Editing a minibinder against an AMP-binding enzyme

The target is an AMP-binding enzyme from Actinomycetes, or possibly one domain of it.

Target sequence: MQAADGCFRILGRIDDVINVSGHRLGTKELESAAWTVDEAAEAAAVPVMDELRGRAVEMYVALKPGQTASPEIEGKVAGAIDREIGKIARPAGVWIVPGMPKTRSGKIMRRVIAGISHFTDVGDVTPLANPEIVDDIRHHVQSEKLARGAPPRELSPEEAKEIQVFRRG

Starting binder: SSREIKEEIRRMHGEYVALMYEAAKAGDWELFDEIAADFIEFQKEARRILRELERERRRRARQ

The predicted pose of the binder on its target:
Amino acid sequence: MQAADGCFRILGRIDDVINVSGHRLGTKELESAAWTVDEAAEAAAVPVMDELRGRAVEMYVALKPGQTASPEIEGKVAGAIDREIGKIARPAGVWIVPGMPKTRSGKIMRRVIAGISHFTDVGDVTPLANPEIVDDIRHHVQSEKLARGAPPRELSPEEAKEIQVFRRG
Amino acid sequence: SSREIKEEIRRMHGEYVALMYEAAKAGDWELFDEIAADFIEFQKEARRILRELERERRRRARQ
């Protein structure tokens, strides 16, 4: 059975696994560490292509009502990951977003986030309960990446194939 | 040549990025979205071209 709906990953291996410098990091562990930050309502860990290390982690965080995005909150998330897992798990970036792309059942569609992160086609958004969030996230994340000097990088065909796997959802 | 094609792809990539940055700075999200759609399609075409260049390189290496 295909993993498109994620059923088989739930059986004790529900996390996507991100390899960083030969270390296997579970997305569930990363997200749980981010949840120790009082301001965070939701968190999603996404693999990104890194020219030197092959892969790195990006954390996407939606805040609780009444909280305002800030570098301080970004630092709290990165610090929580460092404390709970270790320095190898330090994310390449922490991106505070207006919301998460979700199915009607509330499942976060991490593969959509991965497409946004790499500035690639996110594919069919009809499974999302909130498809309009895709543009909102893209506006926020990609404009902030551009402002910080981290523009979308050119992907090799092989890297693009790997991202296409993330987009199966 | 293969090198020239790759250099042109890199140059065009940078131009899209610069245009999106300026649109974002101006808060012009309609323009940003137009450029972004074109950039996504450009990336698809660039990958198609890069795949074809690699296929041709492998073919010549067999000869």

Every structure and effect on binding described here comes from calculation, not measurement.

The first candidate changes R to K at position 10, F to Y at 32, A to D at 36 and R to M at 47. In the starting binder, our initial parent, R10 grazes target E154, F32 rests on target F119, R138 and H139, A36 meets target F119, and R47 meets target A160. Predicted affinity decreases sharply, and no reliable pose emerges. An aspartate beside the target's F119 ring may be costly, though the edits cannot be separated.

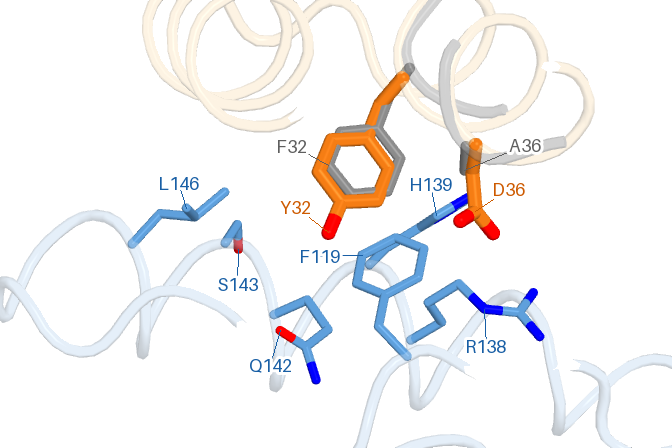
F to Y at 32 and A to D at 36, overlaid on the parent's pose near target F119, R138 and H139, with old side chains gray, new ones orange and target residues blue. Only one of the repeated predictions is pictured each time, with dashes for its possible hydrogen bonds; the description keeps to bonds found in a majority of the models.

The next candidate changes R to H at position 10, H to E at 13, M to R at 20 and W to L at 29. R10 grazes target E154, H13 hydrogen-bonds to the backbone of target P152, M20 touches target F119, and W29 covers target H139 and S143. The calculation strongly disfavors it and cannot place it confidently. Plausibly, E13 repels target E154 while the smaller L29 gives up packing.

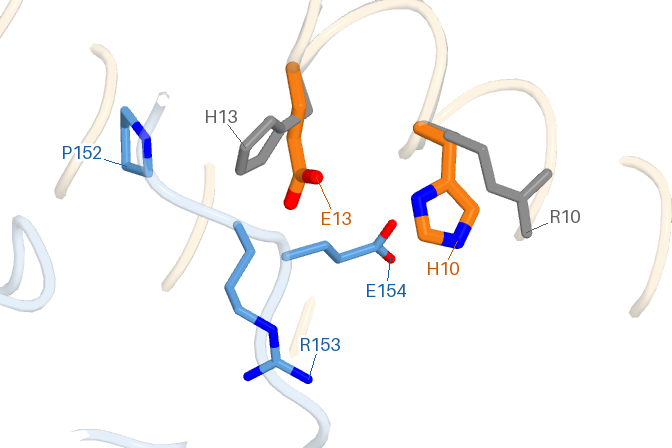
H to E at 13 and R to H at 10, overlaid near target P152, R153 and E154.

Another candidate changes V to I at position 17, Y to K at 21 and F to L at 32. V17 touches target P152, Y21 lies on target L146 and A147, and F32 meets target F119, R138 and H139. It comes out behind in the prediction. The pose is uncertain, but removing two aromatic rings may weaken packing on the target helix.

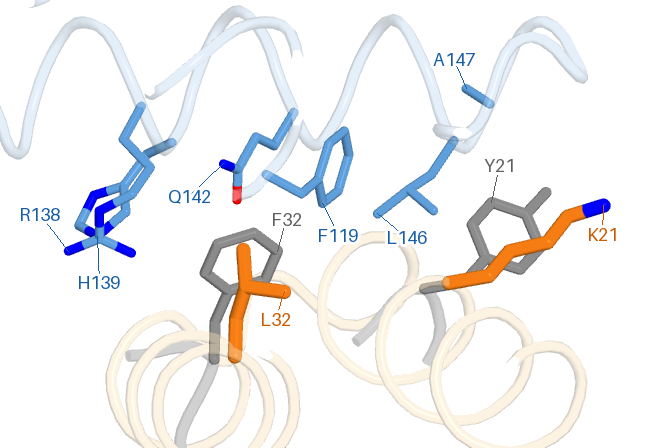
F to L at 32 and Y to K at 21, near target F119, H139 and L146.

A single edit changes Q to Y at position 43, where the glutamine hydrogen-bonds to the backbone of target F119. The result is a predicted loss, with no dependable pose. A rigid ring probably cannot put its hydroxyl where the amide sits.

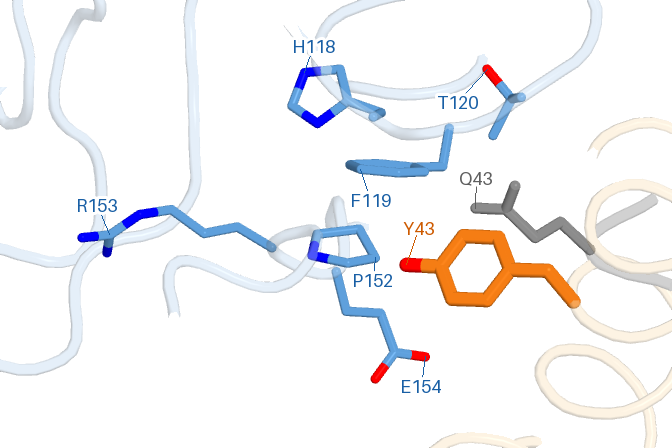
Q to Y at 43, near target H118, F119 and T120.

Along the binder's second helix, a candidate changes F to V at position 32, F to N at 39, I to L at 40 and K to E at 44. The three hydrophobic residues all touch target F119, and K44 forms a salt bridge with target D121. Predicted affinity decreases and the placement is unresolved. Lost aromatic surface and an acid facing target D121 are both plausible causes.

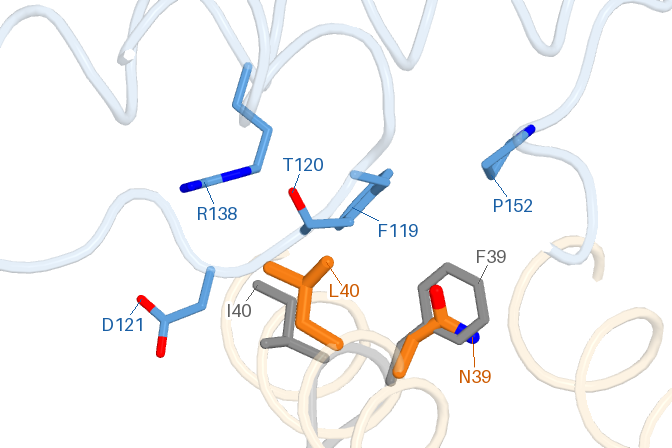
I to L at 40 and F to N at 39, overlaid near target F119, D121 and P152.

Next comes E to A at position 45, a second-helix residue with no consistent target contact. The candidate is favored by the calculation and becomes the parent. A45 makes no consistent contact either. Elsewhere, binder D33 gains a salt bridge with target R138 and F32 reaches target Q142, while F32, A36 and I40 lose their packing on target F119. Alanine's preference for helices may help, but the contacts give no direct explanation.

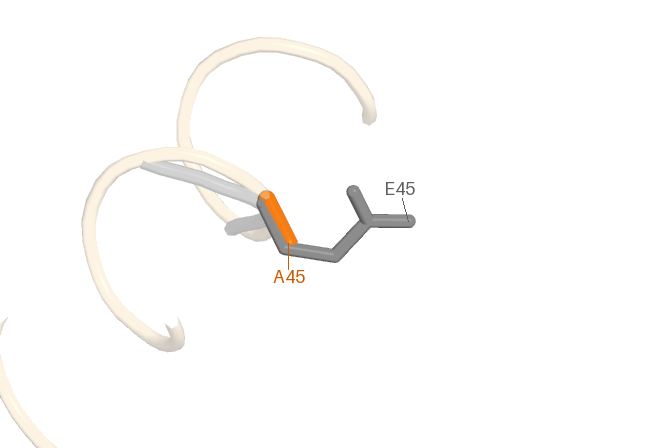
E to A at 45, with no target residue near enough to draw.

The following candidate changes I to V at position 9, R to H at 47, L to K at 50 and R to W at 51. I9 grazes target E154, R47 touches target A160, and L50 rests on target P157, which R51 only brushes. Predicted affinity increases, and all four edits carry forward. K50 keeps the proline contact, adding a salt bridge with target E154 and a hydrogen bond to the backbone of target L155. The other three keep similar contacts, so the lysine's new bonds are a plausible reason, though no candidate isolates them.

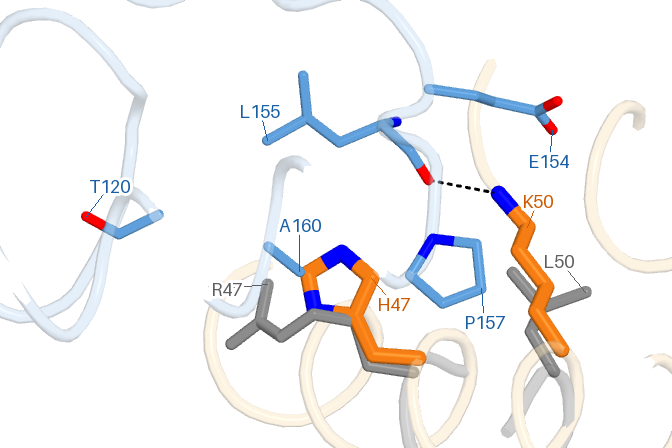
L to K at 50 and R to H at 47, near target E154, L155, P157 and A160.

A further candidate changes V to P at position 17, Y to F at 21 and I to M at 40. V17 touches target P152, Y21 meets target L146 and A147, and I40 meets target T120 and D121. It is inferior by the score. The new residues keep those partners, but the binder loses R10's salt bridge with target E154, H13's backbone bond and A24's contact with target S143. Proline may distort the first helix, which carries all three.

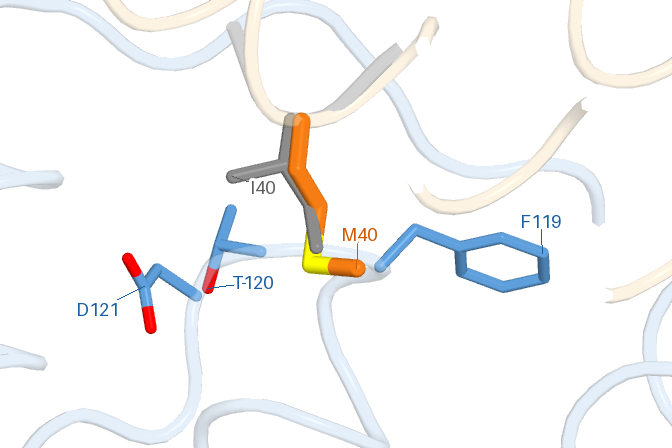
I to M at 40, near target F119, T120 and D121.

Next, R changes to E at position 10, F to Y at 39 and Q to E at 43. R10 pairs with target E154, F39 lies against target F119 and P152, and Q43 bonds to the target backbone. A large predicted loss follows, without a trustworthy pose. E10 may repel target E154, and charged glutamate at 43 cannot donate a hydrogen bond as glutamine can.

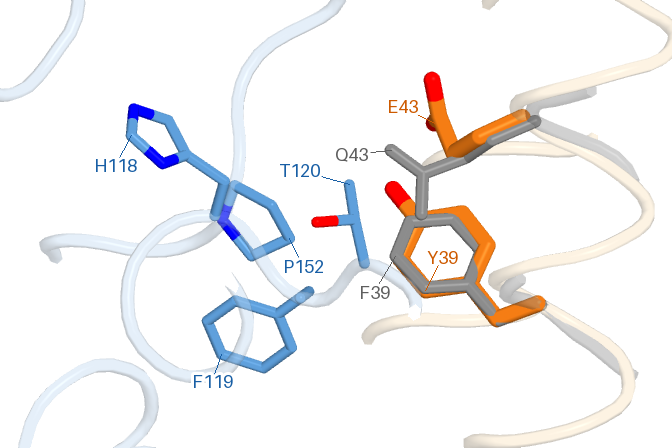
F to Y at 39 and Q to E at 43, overlaid near target F119 and P152.

One candidate changes only H to L at position 13. The histidine bonds to the backbone of target P152 and leans on target R153 and E154. Predicted affinity decreases steeply, leaving no clear pose. Leucine's side chain cannot make that hydrogen bond, which probably matters.

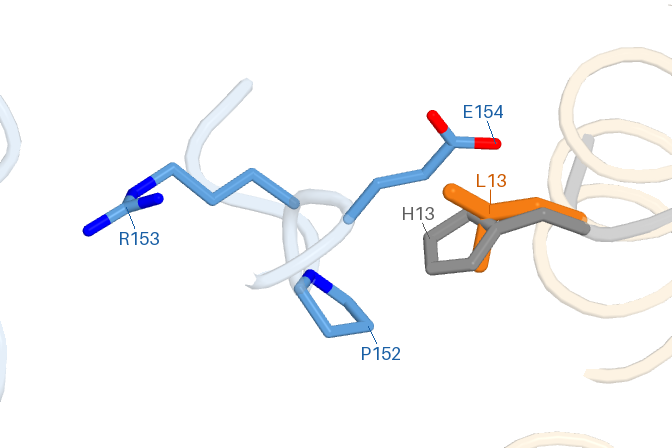
H to L at 13, overlaid near target P152, R153 and E154.

Another changes H to F at position 13, replacing the same backbone-bonded histidine. It comes out far behind in the prediction, again without a settled pose. A ring alone appears insufficient, and both replacements suggest a need for histidine's polar nitrogen.

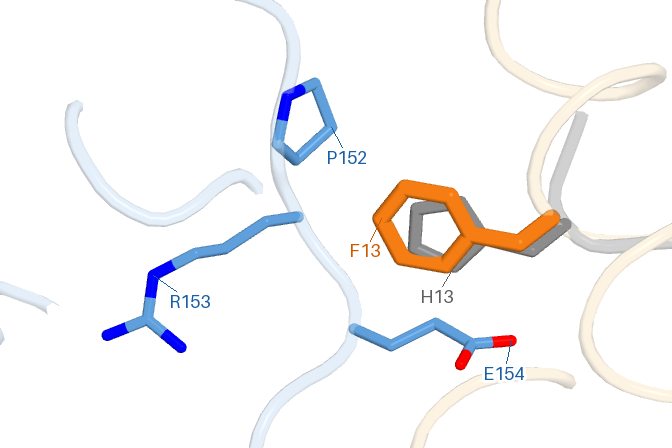
H to F at 13, overlaid near target P152, R153 and E154.

The next candidate changes Y to A at position 21, A to S at 36 and H to V at 47. Y21 lies on target L146 and A147, A36 brushes target R138, and H47 touches target A160. It is superior by the score and becomes the parent. A21 still touches target L146, S36 hydrogen-bonds to target R138, and V47 meets both target P157 and A160. The added bond and nonpolar contact may both contribute, and the tyrosine ring seems dispensable in this combination.

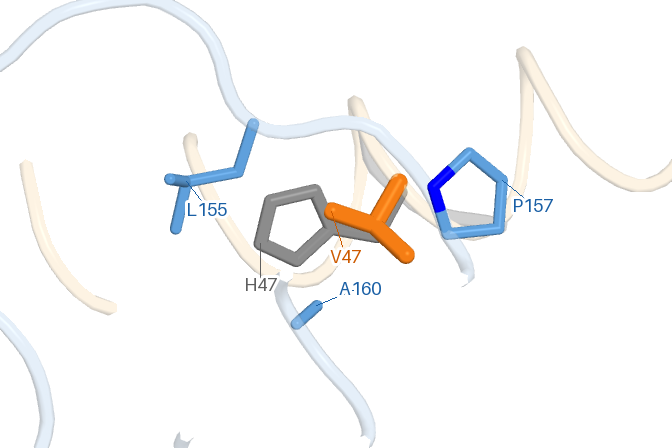
H to V at 47, near target L155, P157 and A160.

From this parent, R changes to I at position 10, Q to L at 43, K to R at 44 and K to L at 50. R10 and K50 pair with target E154, K44 pairs with target D121, and Q43 and K50 bond to the target backbone. The candidate is heavily disfavored by the calculation, and its placement is uncertain. Stripping several polar links at once is the likely cost.

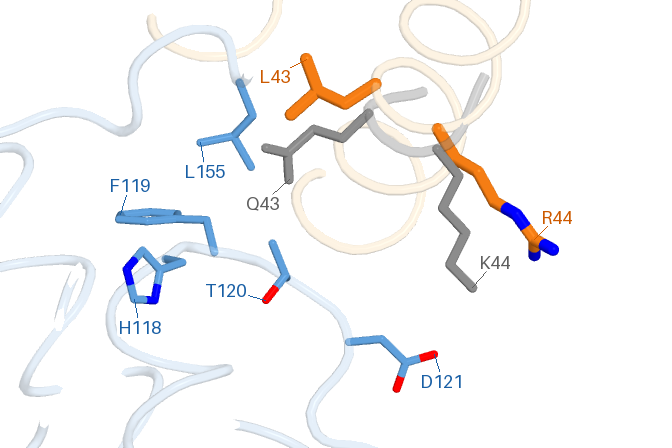
Q to L at 43 and K to R at 44, overlaid near target F119 and D121.

Another candidate changes D to E at position 33, F to N at 39, K to I at 44 and W to L at 51. D33 bonds to target R138 and H139, F39 touches target F119 and P152, K44 pairs with target D121, and W51 rests on target P157. The predicted loss is large, with no reliable pose. As in an earlier candidate, the F39 ring and K44 charge disappear together, so either or both may matter.

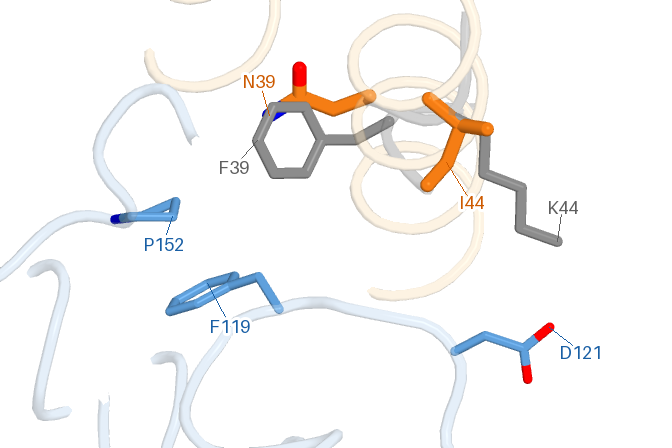
K to I at 44 and F to N at 39, overlaid near target F119, D121 and P152.

A single edit changes R to Y at position 10, where the arginine lies against target E154 and forms a salt bridge with it. Predicted affinity is essentially unchanged, and the parent stays. Y10 keeps the packing without the charge pair. That bridge therefore seems to add little, perhaps because binder K50 also pairs with target E154.

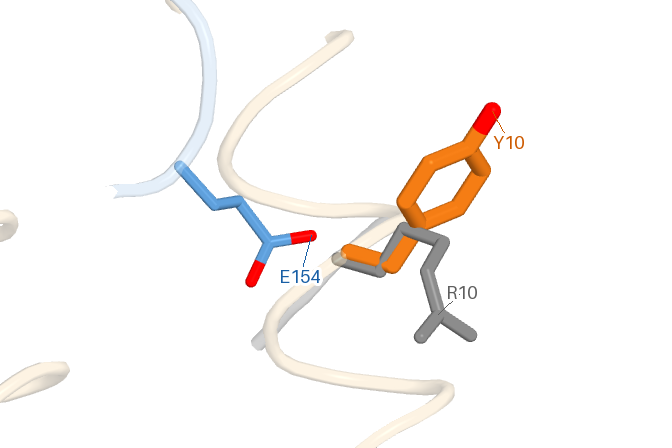
R to Y at 10, beside target E154.

Then Q changes to A at position 43, where the amide bonds to the backbone of target F119. The candidate is far inferior by the score and cannot be placed confidently. Since both small alanine and bulky tyrosine fall behind as single edits, the likely requirement is glutamine's well-positioned hydrogen bond.

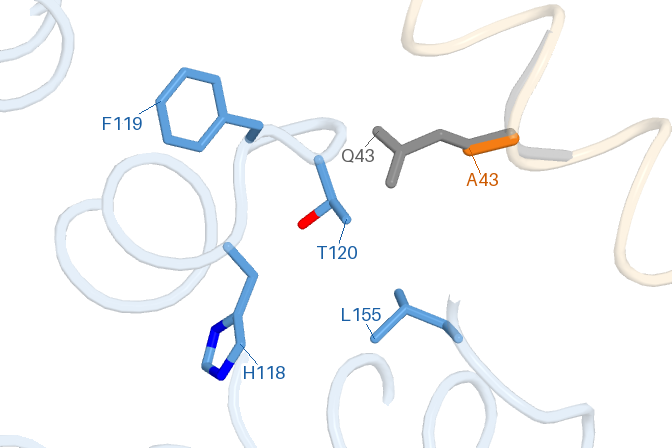
Q to A at 43, overlaid near target H118, F119 and T120.

A further candidate changes F to W at position 32, F to I at 39 and I to T at 40. F32 now touches target H139, Q142 and L146, F39 meets target F119 and P152, and I40 meets target T120 and D121. Predicted affinity decreases greatly, with no dependable pose. Tryptophan may crowd the target helix while the smaller residues leave gaps.

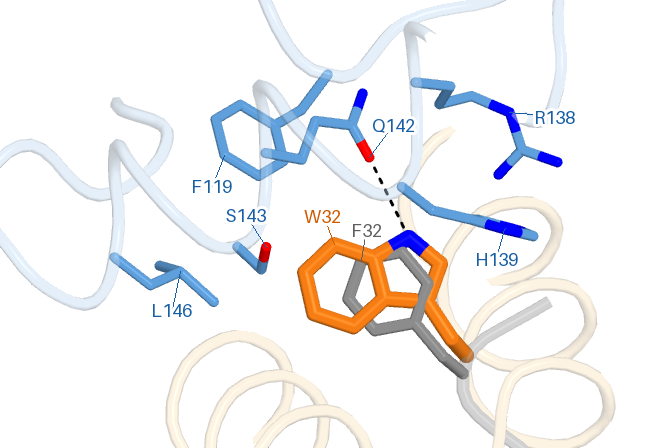
F to W at 32, near target H139, Q142 and L146.

The best design is the standing parent, which carries V9, A21, S36, A45, V47, K50 and W51. It comes out far ahead of the start in the prediction, with a confidently modelled interface.

Final binder: SSREIKEEVRRMHGEYVALMAEAAKAGDWELFDEISADFIEFQKAAVRIKWELERERRRRARQ

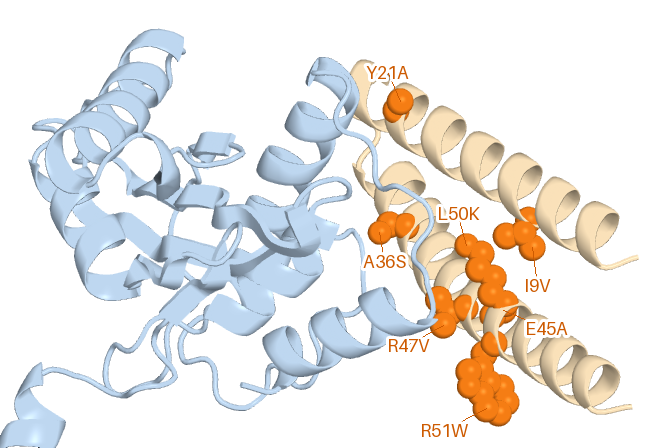
The final complex, with the target pale blue, the binder pale orange and side chains that differ from the start as orange spheres.

The predictions favor a binder that hydrogen-bonds to the backbone of this target's loops. The clearest evidence, from single edits, supports histidine at 13 for target P152 and glutamine at 43 for target F119. Combined edits suggest keeping nonpolar packing around these bonds: V17, M20 and F39 against those same two target residues, I40 against target T120 and D121, and W29 and F32 on the target helix bearing H139.

The favored design also matches the target's charges, with lysines at 44 and 50 for target D121 and E154, and D33 and a small polar S36 for target R138. V47 and W51 cover target P157. Position 21 can be small, position 10 tolerates tyrosine, and alanine is preferred to glutamate at 45. The predictions argue against replacing H13 or Q43 and, more tentatively, against proline within the first helix, acids facing target D121 or E154, and swapping out the phenylalanines at 32 and 39.